# Reading a nanobody interface on thioredoxin

A tryptophan sits just ahead of the two active-site cysteines of thioredoxin, offering a binder its broad, flat ring. Here thioredoxin is the target, and a series of nanobody variants is compared at this site. The structures and binding effects described are all computed predictions, and none has been measured.

Target sequence: MMAPITGTANIDKVLTEGDVILGFSAPWCGYCRRLRPMVEKLSGEIETPIYGINVDEDEEIAKRYEVETIPTLIYFHEGKPVNRIIGYGNVGYNDLKSFVEKASQ

Starting nanobody: EVQLVESGGGLVQPGRSLTLSCAASGFLALFPEPGWYRQAPGKQRELVAAILFGETDYADSVKGRFTISRDNAKNSIYLQMNSLRPEDTALYYCAAANFIRSLKAYWGQGTQVTVSS

The two are predicted to dock like this:
Amino acid sequence: MMAPITGTANIDKVLTEGDVILGFSAPWCGYCRRLRPMVEKLSGEIETPIYGINVDEDEEIAKRYEVETIPTLIYFHEGKPVNRIIGYGNVGYNDLKSFVEKASQ
Amino acid sequence: EVQLVESGGGLVQPGRSLTLSCAASGFLALFPEPGWYRQAPGKQRELVAAILFGETDYADSVKGRFTISRDNAKNSIYLQMNSLRPEDTALYYCAAANFIRSLKAYWGQGTQVTVSS
């Protein structure tokens, strides 16, 4: 299950706790709504935690990681972004799996 | 840039209908994701209905009762609300988003719908 997270301090803390995926979204984002069930399925099949960030609440974090469109997922290893996927258009579950597999190599 | 103005709200009895309109001051056709959202007191803003490239997305609580439409020639979107219930009482917002070019949606100021006996 993808857990919501807000606040720079909370987000910085989870980035120090091993590998983590941050998913950037917003309630008004249609592609985000379409992608969400696939992200939830992925979350149940991998050990890496996935946290959801609402860009309306955390614009500065989106700026920090150069998120310019949503949905965007970023895989972090040792506090650094190592892969990202932009989830608009025809992104499917297999694309999400590949995104995680590439980042964990 | 888009400015959005909602209209059509009001006080109605349960079971009646209202049509909400949202007029845009920009090129609404350039925004692939127009929609209606609502916020009741003490609750978070929630999706009511949205259009994404000609496909519609409805909240479960309004399916079969509400219909969203857009008219690009009039630069407007509409929400036909039938069989209104007291739980539909909320401030209704029109929104349009360009997710490709911005992390922000454009919002109207809202129009109040109150469903009460």

The tryptophan is target W28, initially surrounded by binder Y37, A97, A105 and W107. Nearby, acidic binder residues pair with target R33 and R34, while the CDR3 loop reaches target V67, E68, T69 and Y88. Each step modifies the reference, meaning the best design so far. Substitutions are always in the binder, and the contact partners named belong to the target.

## Step 1: D57→Y

Binder D57, in CDR2, forms a salt bridge with target R33. What happens with tyrosine there?

Result: The substitution is predicted to be strongly deleterious. The variant cannot be placed reliably on the target, so its contacts are unknown, but losing the charge opposite R33 is a plausible cause.

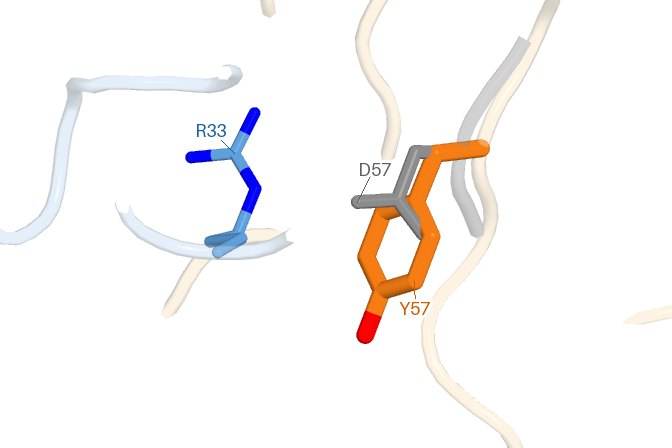
D57→Y overlaid on the earlier pose beside target R33, with the old side chain gray, the new one orange and the target blue. The close-ups each come from a single predicted structure, whose polar contacts are dashed; a bond that most other predictions lack is treated as absent in the text.

## Step 2: F99→P

In CDR3, F99 lies against target Y31 and Y88, and its backbone hydrogen-bonds to T69. How does proline compare?

Result: Proline is predicted to be strongly beneficial and enters the reference. It touches W28, C29, I70 and Y88 and forms a backbone-to-backbone hydrogen bond with I70. Binder I100 now reaches T69 and Y88, suggesting that the rigid ring shapes the loop to fit.

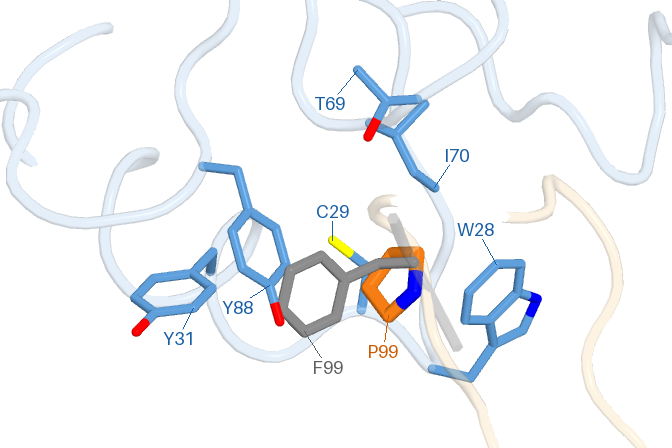
F99→P among target W28, C29, Y31, T69, I70 and Y88.

## Step 3: P34→V/D57→E

Binder P34, in CDR1, has no lasting target contact, while D57 pairs with R33. What do valine and glutamate do together?

Result: The pair is predicted to be beneficial, and both carry forward. E57 keeps the salt bridge and also rests against R33. Its extra reach may help, but V34, still without a steady contact, could contribute indirectly.

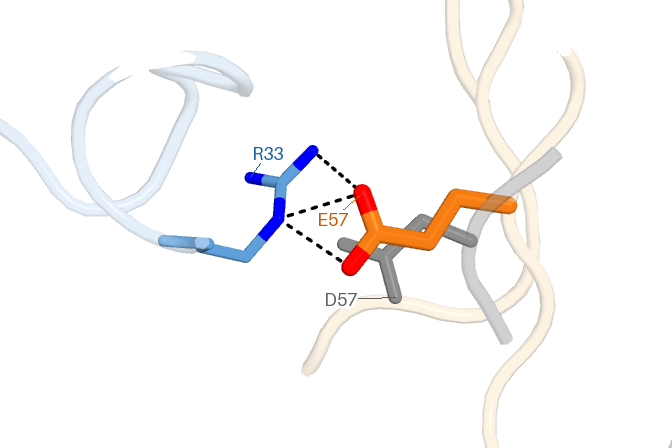
D57→E beside target R33.

## Step 4: I100→F/L103→E

In CDR3, I100 contacts target T69 and Y88, and L103 nestles among V55, E68, T69 and I70. How do a ring and an acid fare?

Result: They are predicted to be strongly deleterious. F100 preserves the old contacts, whereas E103 holds none steadily. A negative charge probably suits this partly nonpolar patch beside E68 poorly, though the two effects are not separated.

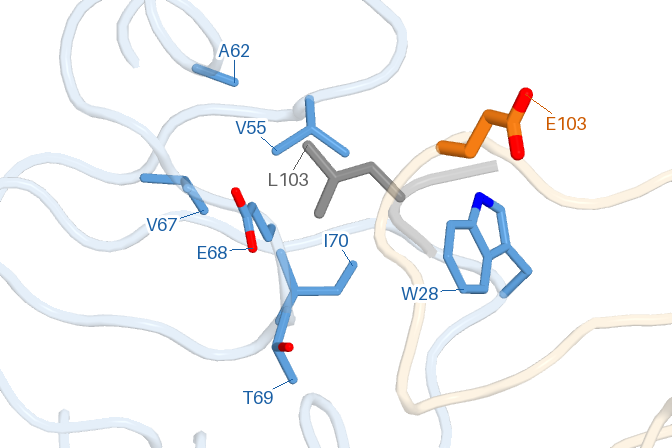
L103→E with target V55, V67, E68, T69 and I70.

## Step 5: L52→S/I100→L

L52, in CDR2, covers target G30 and Y31, while I100 meets T69 and Y88. What follows from serine and leucine?

Result: The combination is predicted to be neutral, so the reference stays. S52 only grazes the target and L100 loses the backbone bond to T69. A new contact from binder F53 to Y88 may compensate.

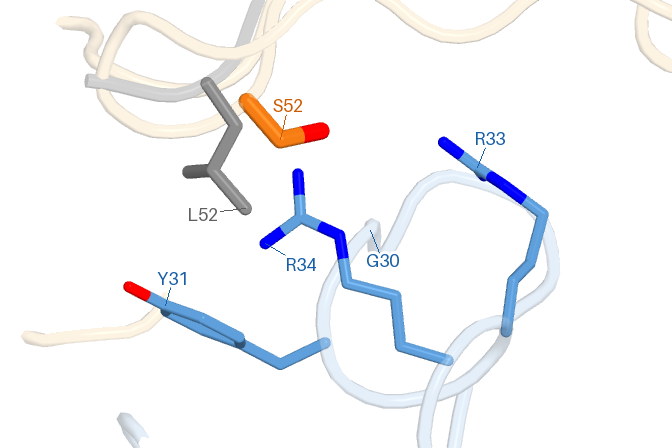
L52→S near target G30, Y31, R33 and R34.

## Step 6: F53→D/E57→D

F53, in CDR2, leans on target Y31, and E57 pairs with R33. What if both become aspartate?

Result: The predicted effect is neutral, and neither is kept. D53 hydrogen-bonds to Y31 and D57 retains the salt bridge, so a polar contact may be standing in for a nonpolar one.

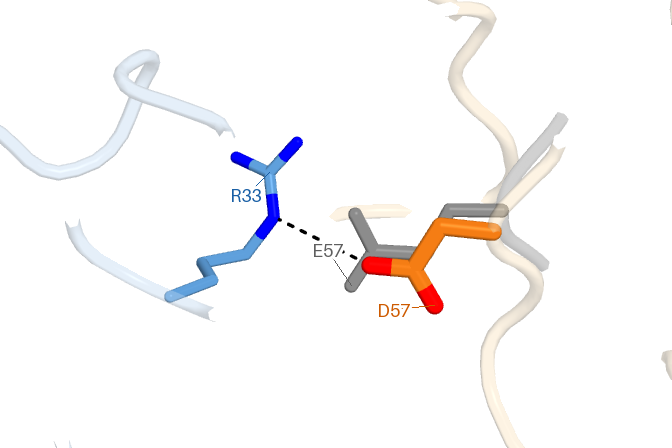
E57→D beside target R33.

## Step 7: L52→F/L103→W

L52 touches target G30 and Y31, and L103 sits against V55, E68, T69 and I70. How do aromatic replacements compare?

Result: Together they are predicted to be strongly deleterious. F52 adds R34, W103 trades T69 for E59, and binder Y37 loses its hydrogen bond to R33. The added bulk may shift how the nanobody sits.

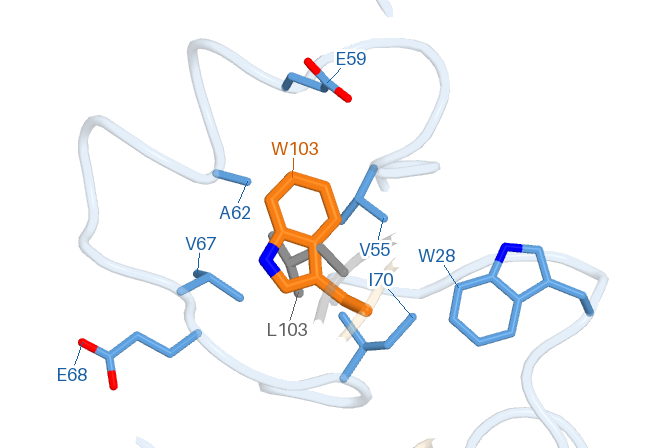
L103→W with target V55, E59, E68 and I70.

## Step 8: A105→L

A105, in CDR3, sets its methyl group against target W28. What does leucine do here?

Result: Leucine is predicted to be strongly deleterious. It still touches W28, but contacts elsewhere disappear, including the bond from binder Y37 to R33. A larger side chain probably nudges the partners out of alignment.

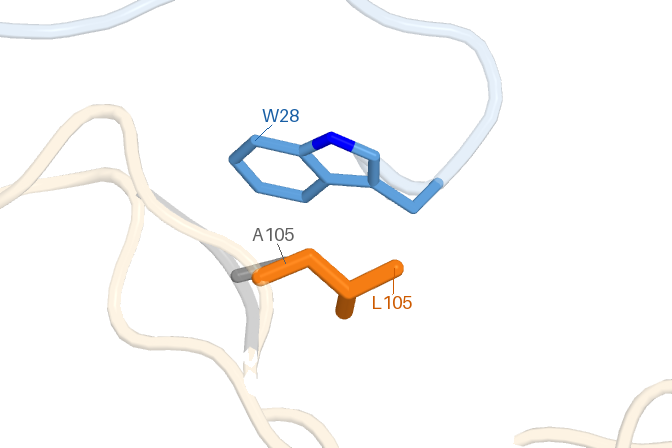
A105→L beside target W28.

## Step 9: A105→I

The reference still has A105 against target W28. How does isoleucine, which branches nearer the backbone, behave?

Result: It is predicted to be deleterious. I105 contacts W28, but binder W107 no longer does, and Y37 again loses its bond to R33. Both replacements point to limited room.

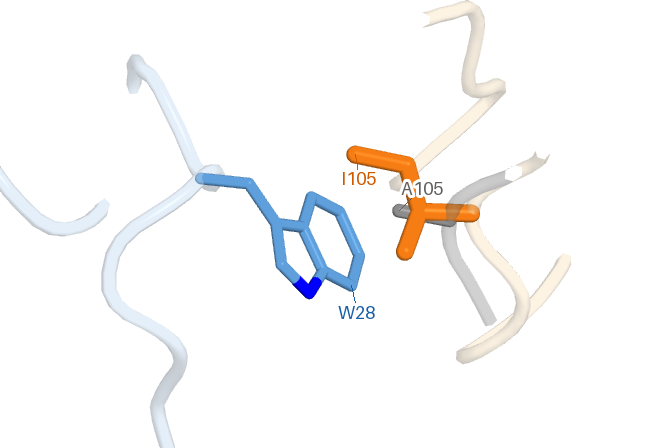
A105→I beside target W28.

## Step 10: I100→Q

I100 rests on target Y88 and bonds to T69 through its backbone. What is the effect of glutamine?

Result: Glutamine is predicted to be beneficial and joins the reference. It keeps the Y88 contact without the T69 bond. Binder F53 and P99 now touch Y88 too, and K104 pairs with E59, although binder E33 loses C29 and R33. The gain may come from these neighbors resettling.

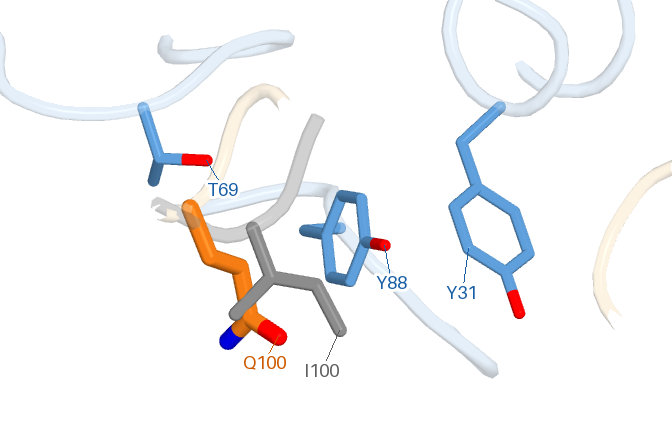
I100→Q with target Y31, T69 and Y88.

## Step 11: L52→W/S102→Y

L52 lies over target G30 and Y31, while S102, in CDR3, only brushes W28. What do two large rings change?

Result: The pair is predicted to be neutral and is not retained. W52 extends to R34 and Y102 remains peripheral. Losses elsewhere, including the bridge from binder K104 to E59, may offset the added contact.

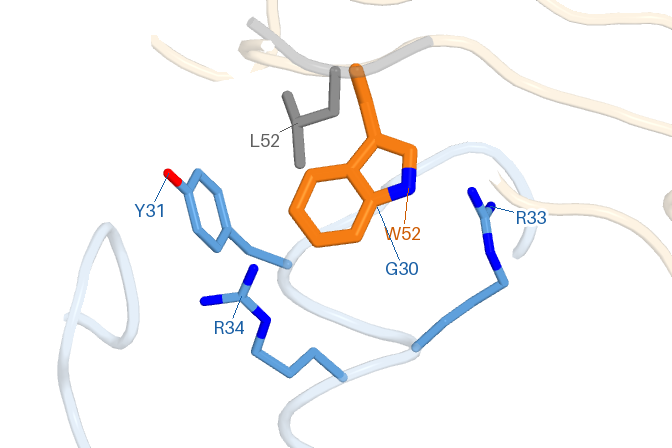
L52→W near target G30, Y31, R33 and R34.

## Step 12: A50→V

A50, in CDR2, makes only glancing contact with target R33. How does valine fare?

Result: The prediction is deleterious. V50 engages R33 no further, and binder Y37 loses its hydrogen bonds to both W28 and R33, which suggests crowding.

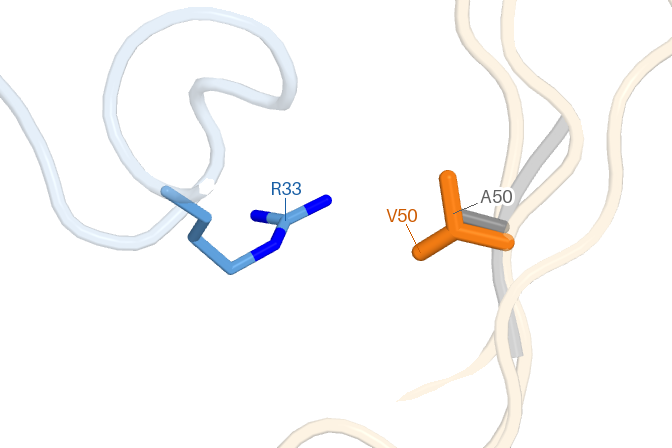
A50→V beside target R33.

## Step 13: L103→W

L103 now contacts target V55 and the stretch from V67 to I70. What does tryptophan do on its own?

Result: It is predicted to be strongly deleterious. W103 reaches further, adding E59, A62, K63 and a hydrogen bond to the V67 backbone, but binder P99 loses W28 and T69. The ring seems to make room by displacing the rest of CDR3.

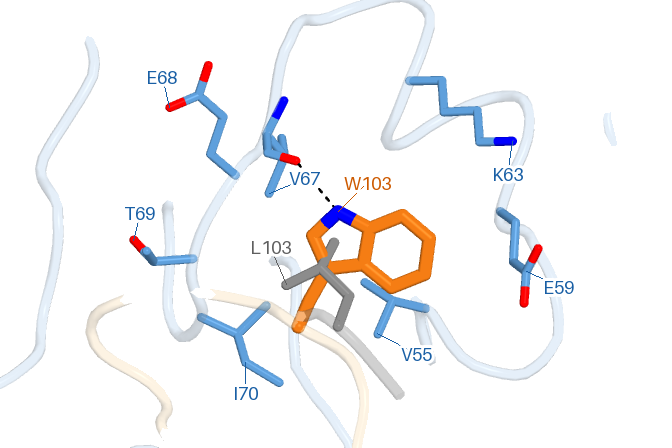
L103→W among target V55, E59, K63 and V67 through I70.

## Step 14: Q100→Y

Q100 sits against target Y88. What happens when tyrosine takes its place?

Result: The change is predicted to be deleterious. Y100 touches both Y31 and Y88, yet binder F53 leaves Y88, and P99 loses W28 and T69. Those losses probably outweigh the extra contact.

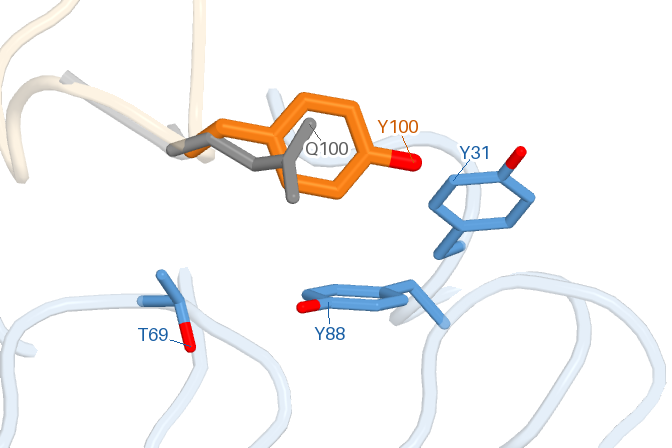
Q100→Y with target Y31, T69 and Y88.

## Step 15: E33→Y/L103→V

Binder E33, in CDR1, hydrogen-bonds to the backbone of target G30, and L103 occupies the patch around V55 and I70. How do tyrosine and valine compare?

Result: This pair is predicted to be strongly deleterious. No dependable model of the complex emerges, so contacts cannot show which substitution is responsible.

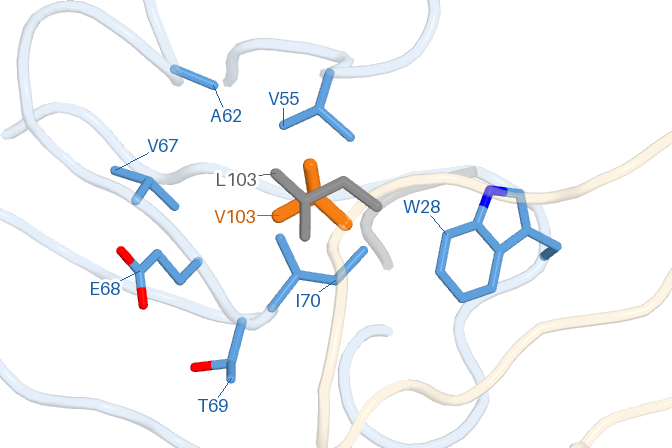
L103→V with target V55 and V67 through I70.

## Step 16: Q100→L

Q100 has target Y88 as its partner. What does the similarly sized but nonpolar leucine do?

Result: Leucine is predicted to be deleterious. It keeps Y88, but binder F53 and P99 lose the same contacts as with tyrosine. With isoleucine also ranking below glutamine, a polar amide appears to suit this position.

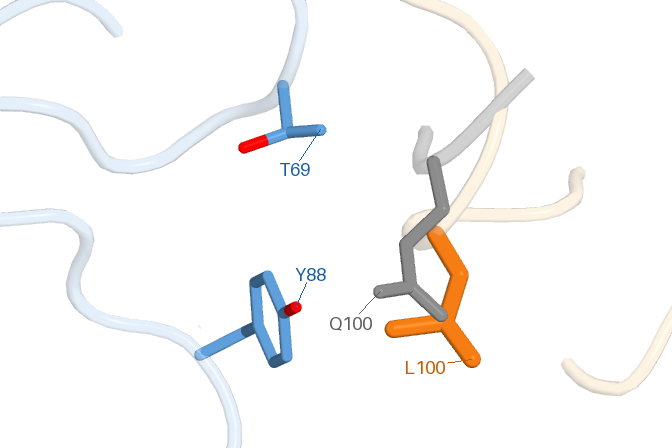
Q100→L with target T69 and Y88.

## Step 17: P99→K

In the current reference, P99 touches target W28 and Y88 and has a backbone bond to T69. What changes with lysine?

Result: The predicted effect is deleterious. K99 contacts W28, C29, Y31 and I70 and keeps the T69 bond, but binder positions 53, 99 and 100 all let go of Y88. A more flexible loop could explain this.

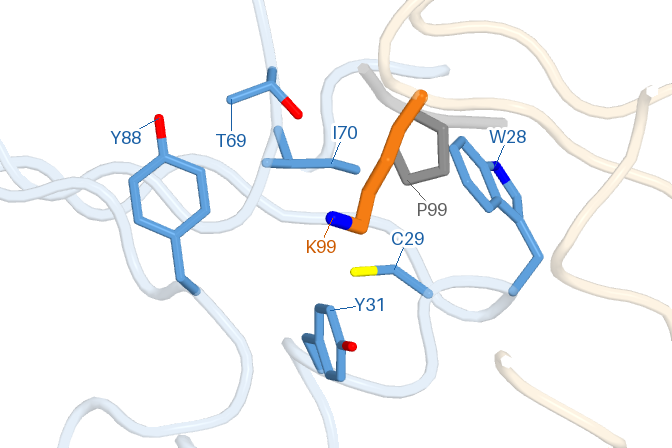
P99→K among target W28, C29, Y31, T69, I70 and Y88.

## Step 18: E57→G/K104→M

E57 forms a salt bridge with target R33, and K104, in CDR3, forms one with E59. What do glycine and methionine do here?

Result: They are predicted to be strongly deleterious. G57 has no stable contact, and M104 merely skims W28. Removing both charge pairs is the likely cause, though the share of each is unknown.

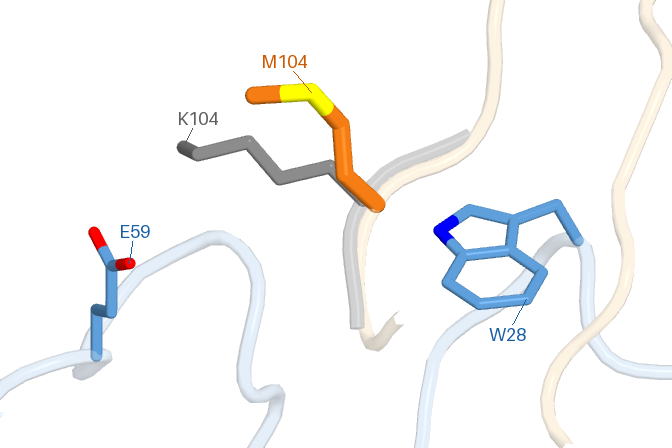
K104→M with target W28 and E59.

## Step 19: E57→D/P99→Q

E57 pairs with target R33, while P99 meets W28, T69 and Y88. How do aspartate and glutamine fare?

Result: The combination is predicted to be deleterious. D57 keeps the salt bridge, and Q99 bonds to the backbones of G30 and I70, but neither it nor binder F53 touches Y88. This resembles the lysine variant, hinting at a cost of losing proline, although the shorter acid may contribute.

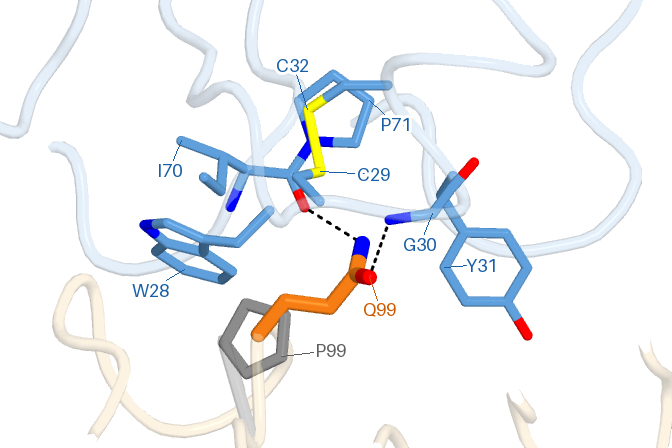
P99→Q with target W28, G30, Y31 and I70.

## The final design

The best design overall is the reference from step 10, carrying P34→V/D57→E/F99→P/I100→Q. Together these substitutions are predicted to be strongly beneficial relative to the start, and the interface is modelled with confidence.

Final nanobody: EVQLVESGGGLVQPGRSLTLSCAASGFLALFPEVGWYRQAPGKQRELVAAILFGETEYADSVKGRFTISRDNAKNSIYLQMNSLRPEDTALYYCAAANPQRSLKAYWGQGTQVTVSS

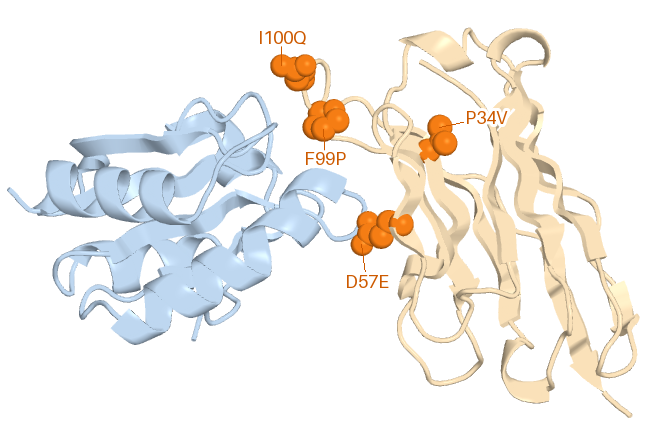
The final complex, with the target pale blue, the binder pale orange and side chains that differ from the start as orange spheres.

## What this target wants from a binder

The predictions favor enclosing target W28 with binder Y37, A97, P99, A105 and W107, keeping position 105 small. In CDR3, they favor rigid proline at 99, polar glutamine at 100 beside target Y88, and leucine at 103 against target V55 and V67 through I70.

Around this core, the favored design matches charges: binder E57 faces target R33, binder E55 faces target R34, and binder K104 faces target E59. Binder E33 bonds to the target backbone at G30. Binder positions 52, 53 and 102 look more tolerant, though they change only in paired substitutions.

The predictions argue against extra bulk at binder positions 50 and 105, tryptophan at 103, hydrophobic residues at 100 and losing the acid at 57. An acid at 103 is probably unsuitable too. A side chain that touches more of the target can still lower predicted binding, apparently when it costs its neighbors their own contacts.